# Minibinder design against a nuclear transport factor 2 family protein

The target was a nuclear transport factor 2 family protein from *Streptomyces longispororuber*.

Target sequence: MALQPASRRPDVPSPSPPVALISRYCRTMDRREFERGWARDYFTDDVRTVTPIGASDGIDALDDTGEALGRYARTQHIDSDVLVDVRADAATATASWNALMTHVHHAATLRQRGEDTEPLFVVGGYYEAELRRTPAGWRISHLSVRALWTTGQPPELPPEARSAYSGHR

Starting binder sequence: QDEFEKFQKEIEKVLKKLERKQKADIIKKFDKGDGDIKEIKKEVKKEKKQFKRLKNILKFALM

Folding the sequences together gives this model.
Amino acid sequence: MALQPASRRPDVPSPSPPVALISRYCRTMDRREFERGWARDYFTDDVRTVTPIGASDGIDALDDTGEALGRYARTQHIDSDVLVDVRADAATATASWNALMTHVHHAATLRQRGEDTEPLFVVGGYYEAELRRTPAGWRISHLSVRALWTTGQPPELPPEARSAYSGHR
Amino acid sequence: QDEFEKFQKEIEKVLKKLERKQKADIIKKFDKGDGDIKEIKKEVKKEKKQFKRLKNILKFALM
Repeated sequence: MALQPASRRPDVPSPSPPVALISRYCRTMDRREFERGWARDYFTDDVRTVTPIGASDGIDALDDTGEALGRYARTQHIDSDVLVDVRADAATATASWNALMTHVHHAATLRQRGEDTEPLFVVGGYYEAELRRTPAGWRISHLSVRALWTTGQPPELPPEARSAYSGHR
Repeated sequence: QDEFEKFQKEIEKVLKKLERKQKADIIKKFDKGDGDIKEIKKEVKKEKKQFKRLKNILKFALM
């Protein structure tokens, strides 16, 4: 007796809500869909975000994501091996996953670098998240990423950071 | 990997210098006692917001 795949039925449920949320977040980043209020679809108001170079508190910090990623011509986040553990309270969860985080530099950046023209900066990343269930669905309340390995050249400092650094001398 | 570690250390140094510069600039504005206290506080708030934005741009560029 052959099994019928669930995907053949109308209105087949999506993958687990936390997994779907993580996937939509990464696609939003790569598609640069940063309209006003975008972060509220993914994060709690009190979210804490931890990266290899520091942490940020509060959802308002996420308003700077578009400018940060705009320093690249393109990005592609491929998430894999997603594990979700929904706690006994059914209101909190943890998630973890590996990510292949590919950043493509702007042509202008590569021209400024000249002989050292690596078009890609790639991070083999490991993410961990805490999530809370809200009336609107699951939202990320803590998000951390570690760089397990990298290849290529990271972005240059923004002009403002270079001016502040150079200004001391 | 080594190049990334150098970049992380460079960013850490830049963030520390930015914080020190911001603190010094704020202290200088209050020490001079120039003009209206309300306008000085308003300008300090703008400066803190701009430095916060710059720090976030650096942090999120690695995501």

All structures and outcomes here came from a structural model, so they are plausible predictions that no measurement has confirmed.

## Round 1: Q8K

Q8, in the binder's first helix, hydrogen-bonded to the backbone of target P52 and lay against I53. With lysine there, the design ranked higher and became the running best. K8 kept the I53 contact but lost the hydrogen bond, so the contacts did not explain the gain.

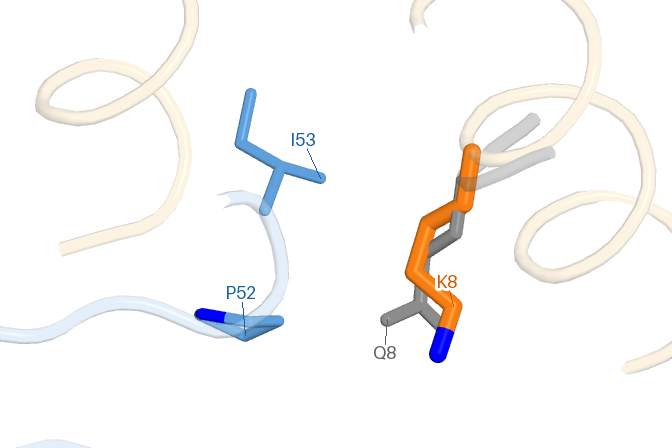
Q8K beside target P52 and I53, with the old side chain in gray, the new one in orange and target residues in blue. Throughout, dashed lines are the polar contacts of just the one model drawn; the text counts only contacts that most of the models share.

## Round 2: L58W, M63I

L58, in the binder's second helix, rested on target P158. The terminal M63 reached target T51, L143 and V145, its backbone bonding to H77. Predicted binding was reduced. W58 added target L157, while I63 left L143 and V145 for M29 and bonded to H103 instead. Branched isoleucine may have fitted this pocket less well than flexible methionine, though the bulky tryptophan could also have been responsible.

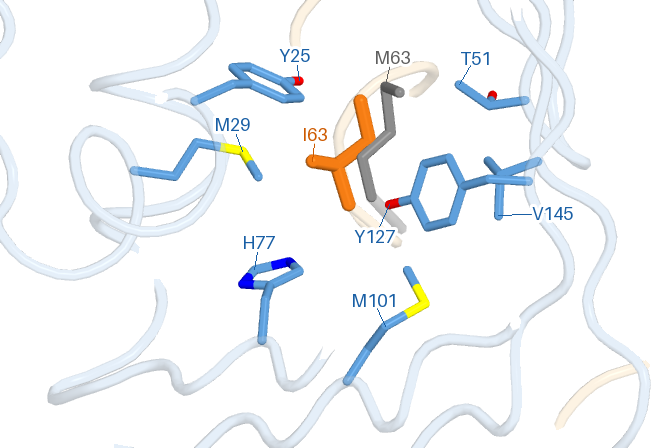
M63I among target M29, T51, H77 and V145.

## Round 3: L18N, F60L, L62M

Binder L18 touched target A164, F60 covered target A61, L62, D64 and T65, and the binder's own L62 met target P52, I53 and F121. The variant ranked lower. N18 only grazed the target, L60 lost target A61, and M62 lost P52. Each replacement thinned the nonpolar contact, and their costs could not be separated.

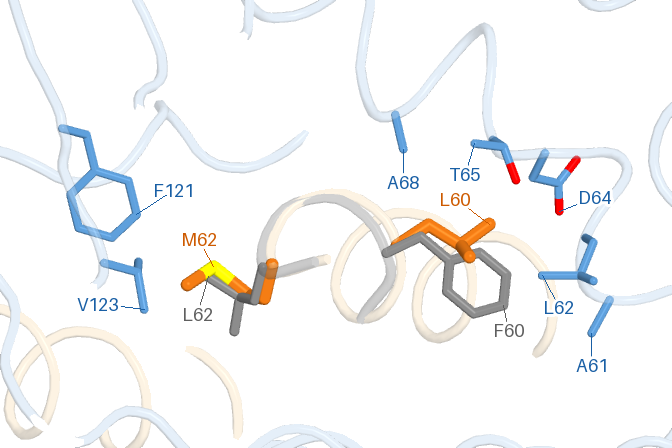
F60L and L62M near target A61, L62, T65 and F121.

## Round 4: L18V

This round shortened binder L18, which lay against target A164. Predicted binding was essentially unchanged, and the replacement was not kept. Valine still reached A164, suggesting that a smaller nonpolar side chain sufficed.

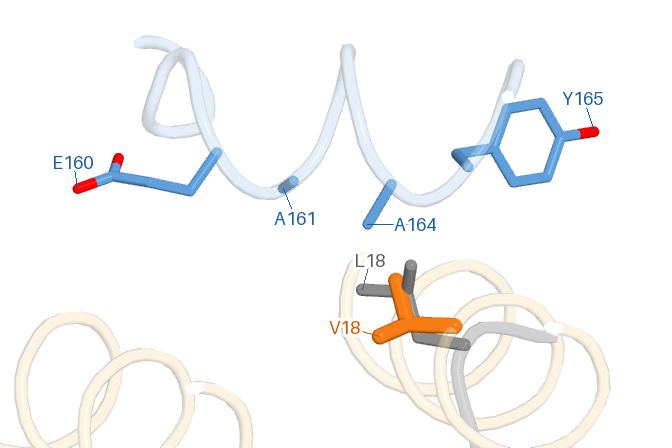
L18V beside target A161 and A164.

## Round 5: F4Q, L54Q, M63T

Binder F4 sat among target P52, F121, A147 and T150, L54 touched P158, and M63 met T51, L143 and V145. The design ranked far lower. Q4 touched only target R146 and A147, Q54 made no lasting contact, and T63 fell short of L143. Making all these hydrophobic positions polar at once probably gave up too much buried nonpolar surface.

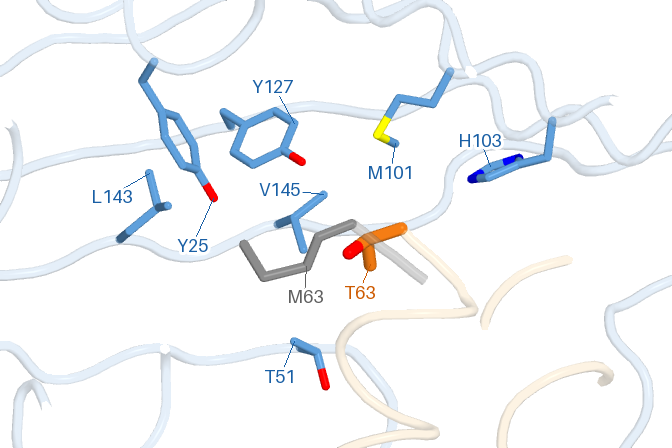
M63T among target T51, H103, L143 and V145.

## Round 6: I57K, K59P

Binder I57 leaned on target E67 and A68. K59 ran along target T51, I53, G54 and A55, hydrogen-bonding to S56 and the A55 backbone. Predicted binding was sharply reduced, and the model could not place the binder reliably. Proline lacks a backbone NH and may have distorted the second helix, although the new charge at 57 could have contributed.

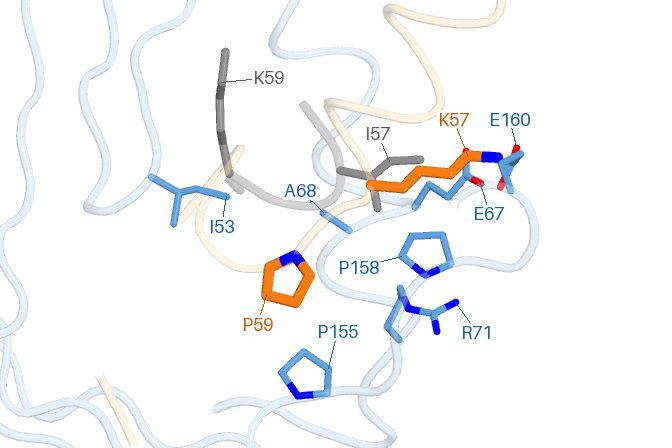
K59P and I57K laid onto the earlier design's pose, near target I53, E67 and A68.

## Round 7: F7I, L58Q

In the binder, F7 lay across target P154 and P155, with L58 against nearby P158. This pair of replacements ranked lower. I7 kept only P154. Q58 left P158 for target I53 and L157 and hydrogen-bonded to the P155 backbone. That bond apparently did not make up for poorer coverage of the prolines.

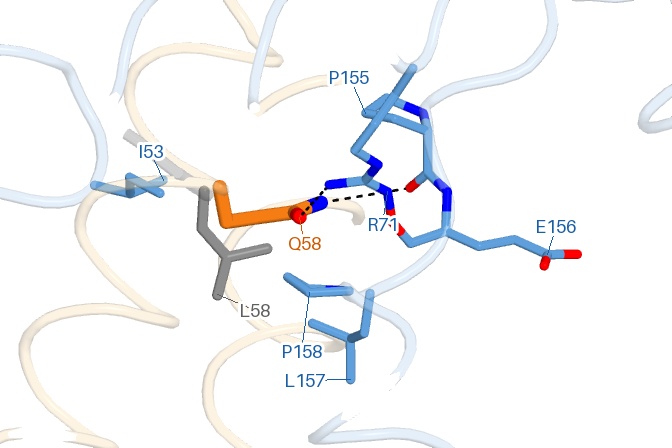
L58Q near target I53, P155, L157 and P158.

## Round 8: K17R

Binder K17 had no persistent contact with the target in the running best. Arginine left predicted binding about the same and was not adopted. It found no lasting partner either, as might be expected for an exposed position keeping its charge.

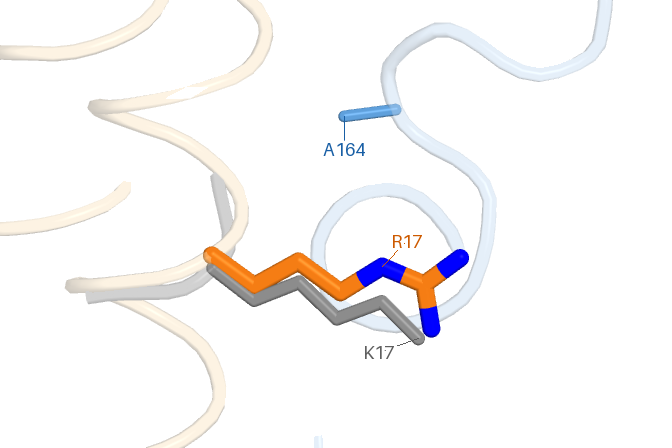
K17R near target A164.

## Round 9: Q1M, F7L, E10K

Binder Q1 hydrogen-bonded to the backbone of target T150, F7 covered P154 and P155, and E10 had no regular partner. Together the replacements reduced predicted binding. M1 lost the bond, L7 lost P155, and K10 reached target Y165. As in round 7, removing the ring at 7 accompanied a decline, hinting that the prolines favored an aromatic neighbor.

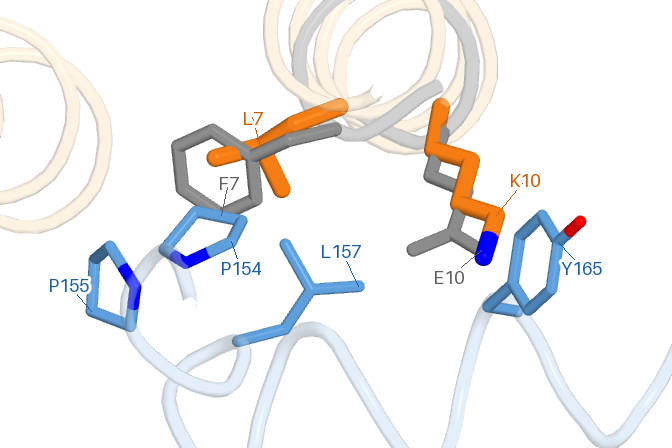
F7L and E10K near target P154, P155 and Y165.

## Round 10: Q1M, V14G

Binder Q1, bonded to the target's T150 backbone, was replaced along with V14, which touched target A161 and Y165. The result ranked lower. M1 held no contact, and G14 merely brushed A161. Lost contacts or glycine's low helix propensity might have mattered in this background, but neither replacement was tested alone.

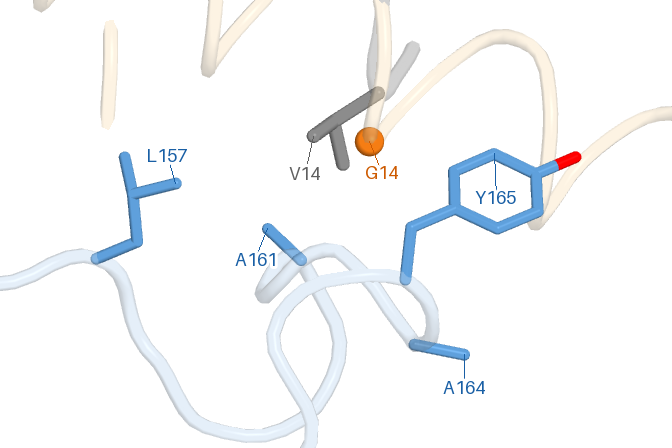
V14G near target A161 and Y165.

## Round 11: F7Y, L18V

Binder F7 lay on target P154 and P155, and L18 on A164. Predicted binding improved, and both replacements entered the running best. Y7 and V18 kept the same partners, while binder F60 gained target T49 and binder A61 settled against A68 and Y72. Since L18V alone had been neutral, tyrosine was the likelier source of the gain, although no hydrogen bond appeared to explain it.

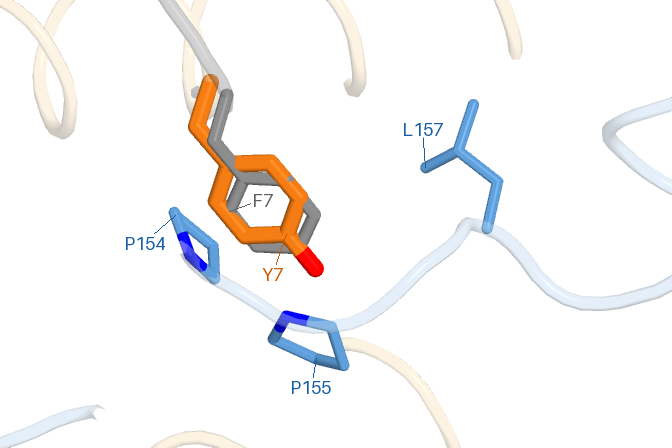
F7Y beside target P154, P155 and L157.

## Round 12: Y7S

The binder's new Y7, spanning target P154 and P155, was cut down to serine. The design ranked far lower. S7 scarcely reached P154, and binder I11 lost target I53. This single replacement showed that a hydroxyl alone was not enough. The ring's broad face against the prolines was probably what counted.

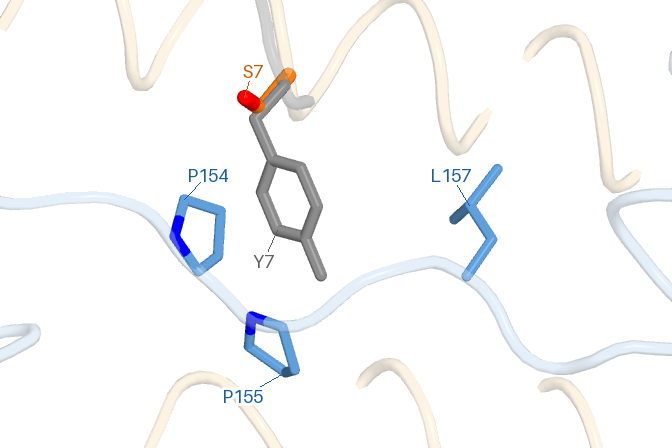
Y7S beside target P154 and P155.

## Round 13: E10Q, L54Q, F60Q

In the running best, binder E10 touched target Y165, L54 met P158 and A161, and F60 spread over target T49, A61, L62, D64 and T65. Glutamine at all three positions reduced predicted binding. Q10 lost contact, Q54 shifted to target E160, and Q60 offered only a hydrogen bond to T49. Such a bond was probably poor compensation for the lost hydrophobic surface.

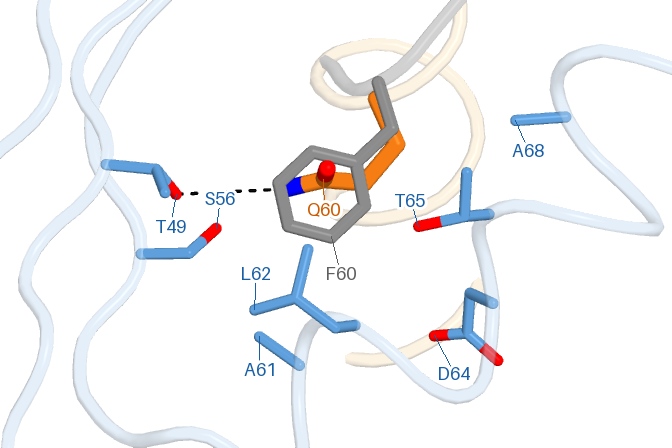
F60Q among target T49, A61, L62 and T65.

## Round 14: F4L

Binder F4 occupied the patch formed by target P52, F121, A147 and T150. Leucine in its place ranked lower. L4 retained only P52, so being nonpolar seemed insufficient: the site appeared to need the reach and width of the ring.

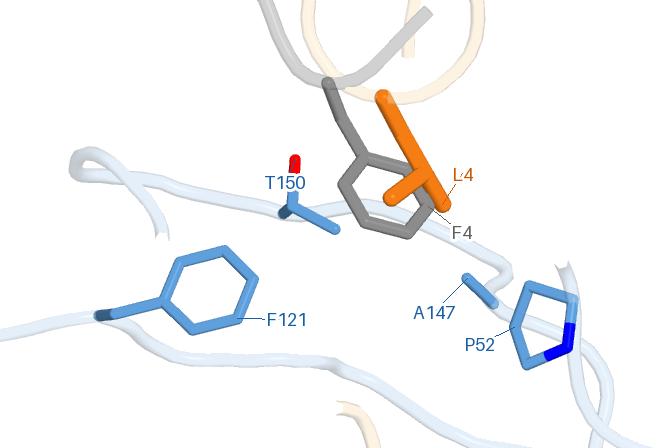
F4L among target P52, F121, A147 and T150.

## Round 15: Q1M, D31K, K59Q

Binder Q1 now only skimmed target W149 and T150, and D31 was clear of the interface. K59 followed the target from T51 to S56, bonding to A55 and S56. Predicted binding was about unchanged, and none of the replacements was kept. M1 and K31 held no contacts. Q59 preserved lysine's partners and added a hydrogen bond to T51, suggesting that a positive charge was dispensable there.

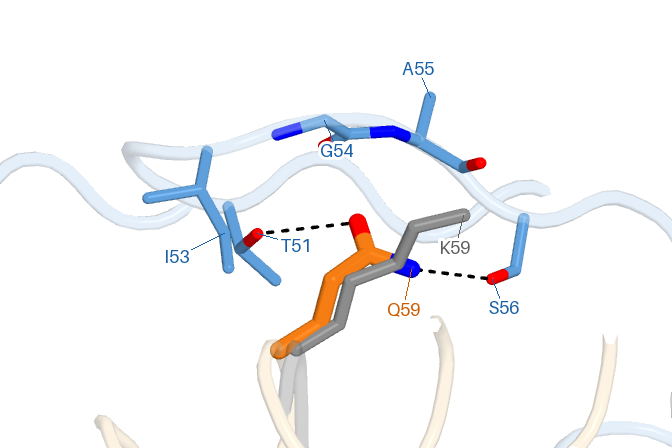
K59Q along target T51, I53, A55 and S56.

## Round 16: N56L, K59H

Binder N56 hydrogen-bonded to target S56 and D64, while K59 bonded to S56 and the A55 backbone. The variant ranked lower. L56 touched target A61 and D64 without any hydrogen bond. H59 bonded to target T49, T51 and the backbone of G54 and A55, but not S56. Leaving S56 and D64 without these polar partners may have outweighed histidine's new bonds.

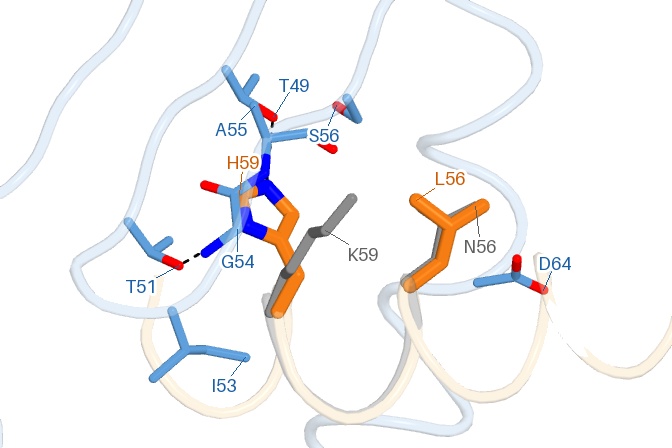
K59H and N56L near target T49, T51, S56 and D64.

## Round 17: K17R

By now binder K17 lay against target A164 and Y165 and bonded to the A164 backbone. Trying arginine again left the ranking about level, so lysine stayed. R17 touched the same residues and moved the bond to the Y165 backbone, apparently an even trade.

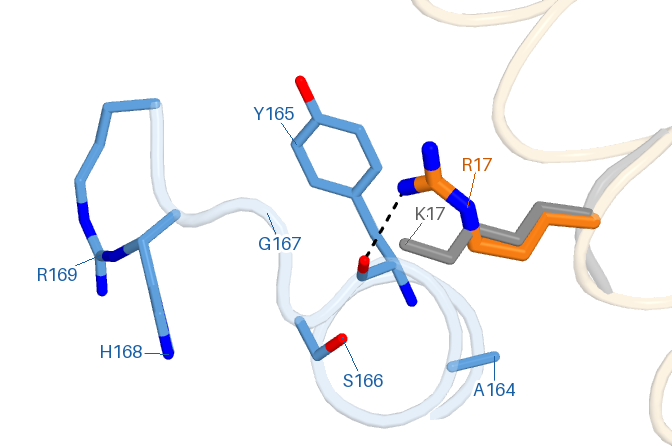
K17R beside target A164 and Y165.

## Round 18: L58I

Binder L58, resting on target P158, was exchanged for its isomer. Predicted binding was effectively unchanged, and leucine was retained. I58 kept P158 and also touched target I53, suggesting that either shape suited the site.

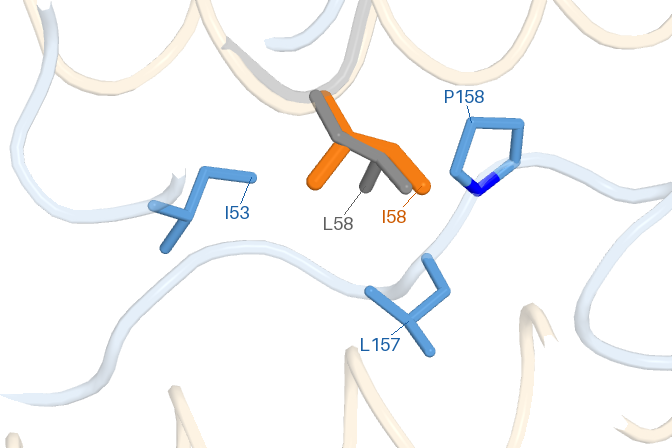
L58I near target I53, L157 and P158.

## Round 19: V14G, K55F, K59Q

Binder V14 touched target L157, A161 and Y165, and K55 had no stable partner. K59 ran along target T51 and I53 to A55, bonding to A55 and S56. The combination ranked higher and became the running best.

F55 covered target I53, G54 and A55, and Q59 hydrogen-bonded to T51 and S56. G14 made only glancing contact with A161, while binder Y7 reached L157 and bonded to the P155 backbone. V14G and K59Q had earlier appeared in lower-ranking and neutral variants, respectively. The added aromatic surface at 55 was therefore a plausible cause, though no variant isolated it.

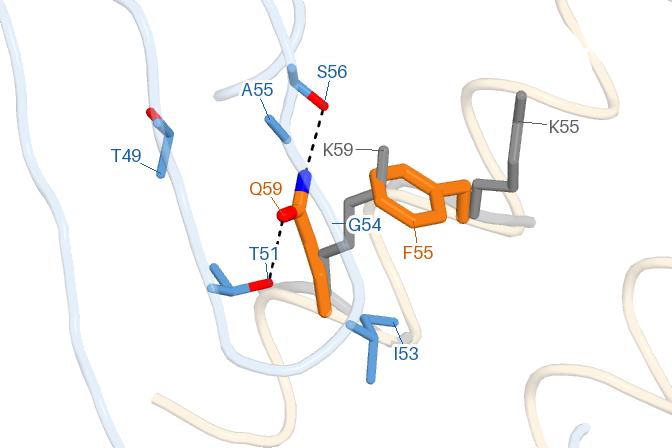
K59Q and K55F along target T51, I53, G54, A55 and S56.

## The resulting design

The best design overall came from round 19 and carried F7Y, Q8K, V14G, L18V, K55F and K59Q. It ranked far higher than the starting binder, and its interface was predicted with confidence.

Final binder sequence: QDEFEKYKKEIEKGLKKVERKQKADIIKKFDKGDGDIKEIKKEVKKEKKQFKRLFNILQFALM

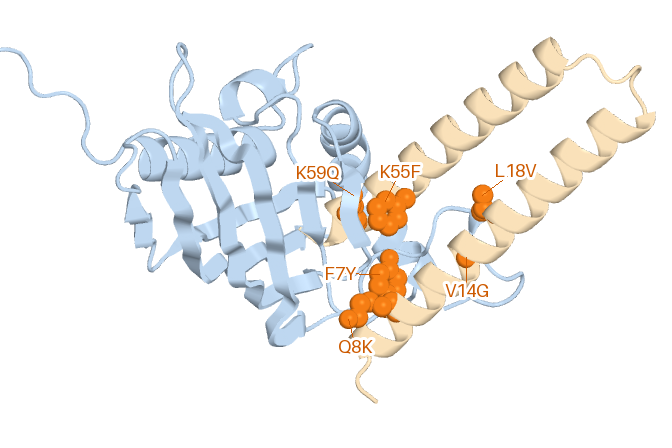
The whole final complex, with the target in pale blue, the binder in pale orange and side chains that differ from the start as orange spheres.

## What this target wants from a binder

The predictions favored aromatic rings near the start of the first helix: F4 against target P52, F121, A147 and T150, and Y7 against the P154 to L157 loop. These positions had the clearest support, since shrinking either one alone reduced predicted binding. Lysine was preferred to glutamine at binder position 8, for no evident reason.

The end of the second helix and the terminal residue carried most of the remaining interface. Favored designs had leucine or isoleucine at 58 against target P158, phenylalanine at 60 against target T49, A61 and L62, and methionine at 63 reaching target T51 and V145. They also kept nonpolar L54, I57 and L62, and the best added F55 over target I53 to A55. Polar side chains suited binder positions 56 and 59, with asparagine bonding to target S56 and D64, and glutamine or lysine bonding to S56. Apart from position 58, this evidence came from combined replacements and was less certain.

Binder positions 17 and 18 tolerated conservative swaps. The predictions argued against removing the rings at 4 and 7 and, more tentatively, against trading hydrophobic contacts for isolated hydrogen bonds or putting proline in the second helix.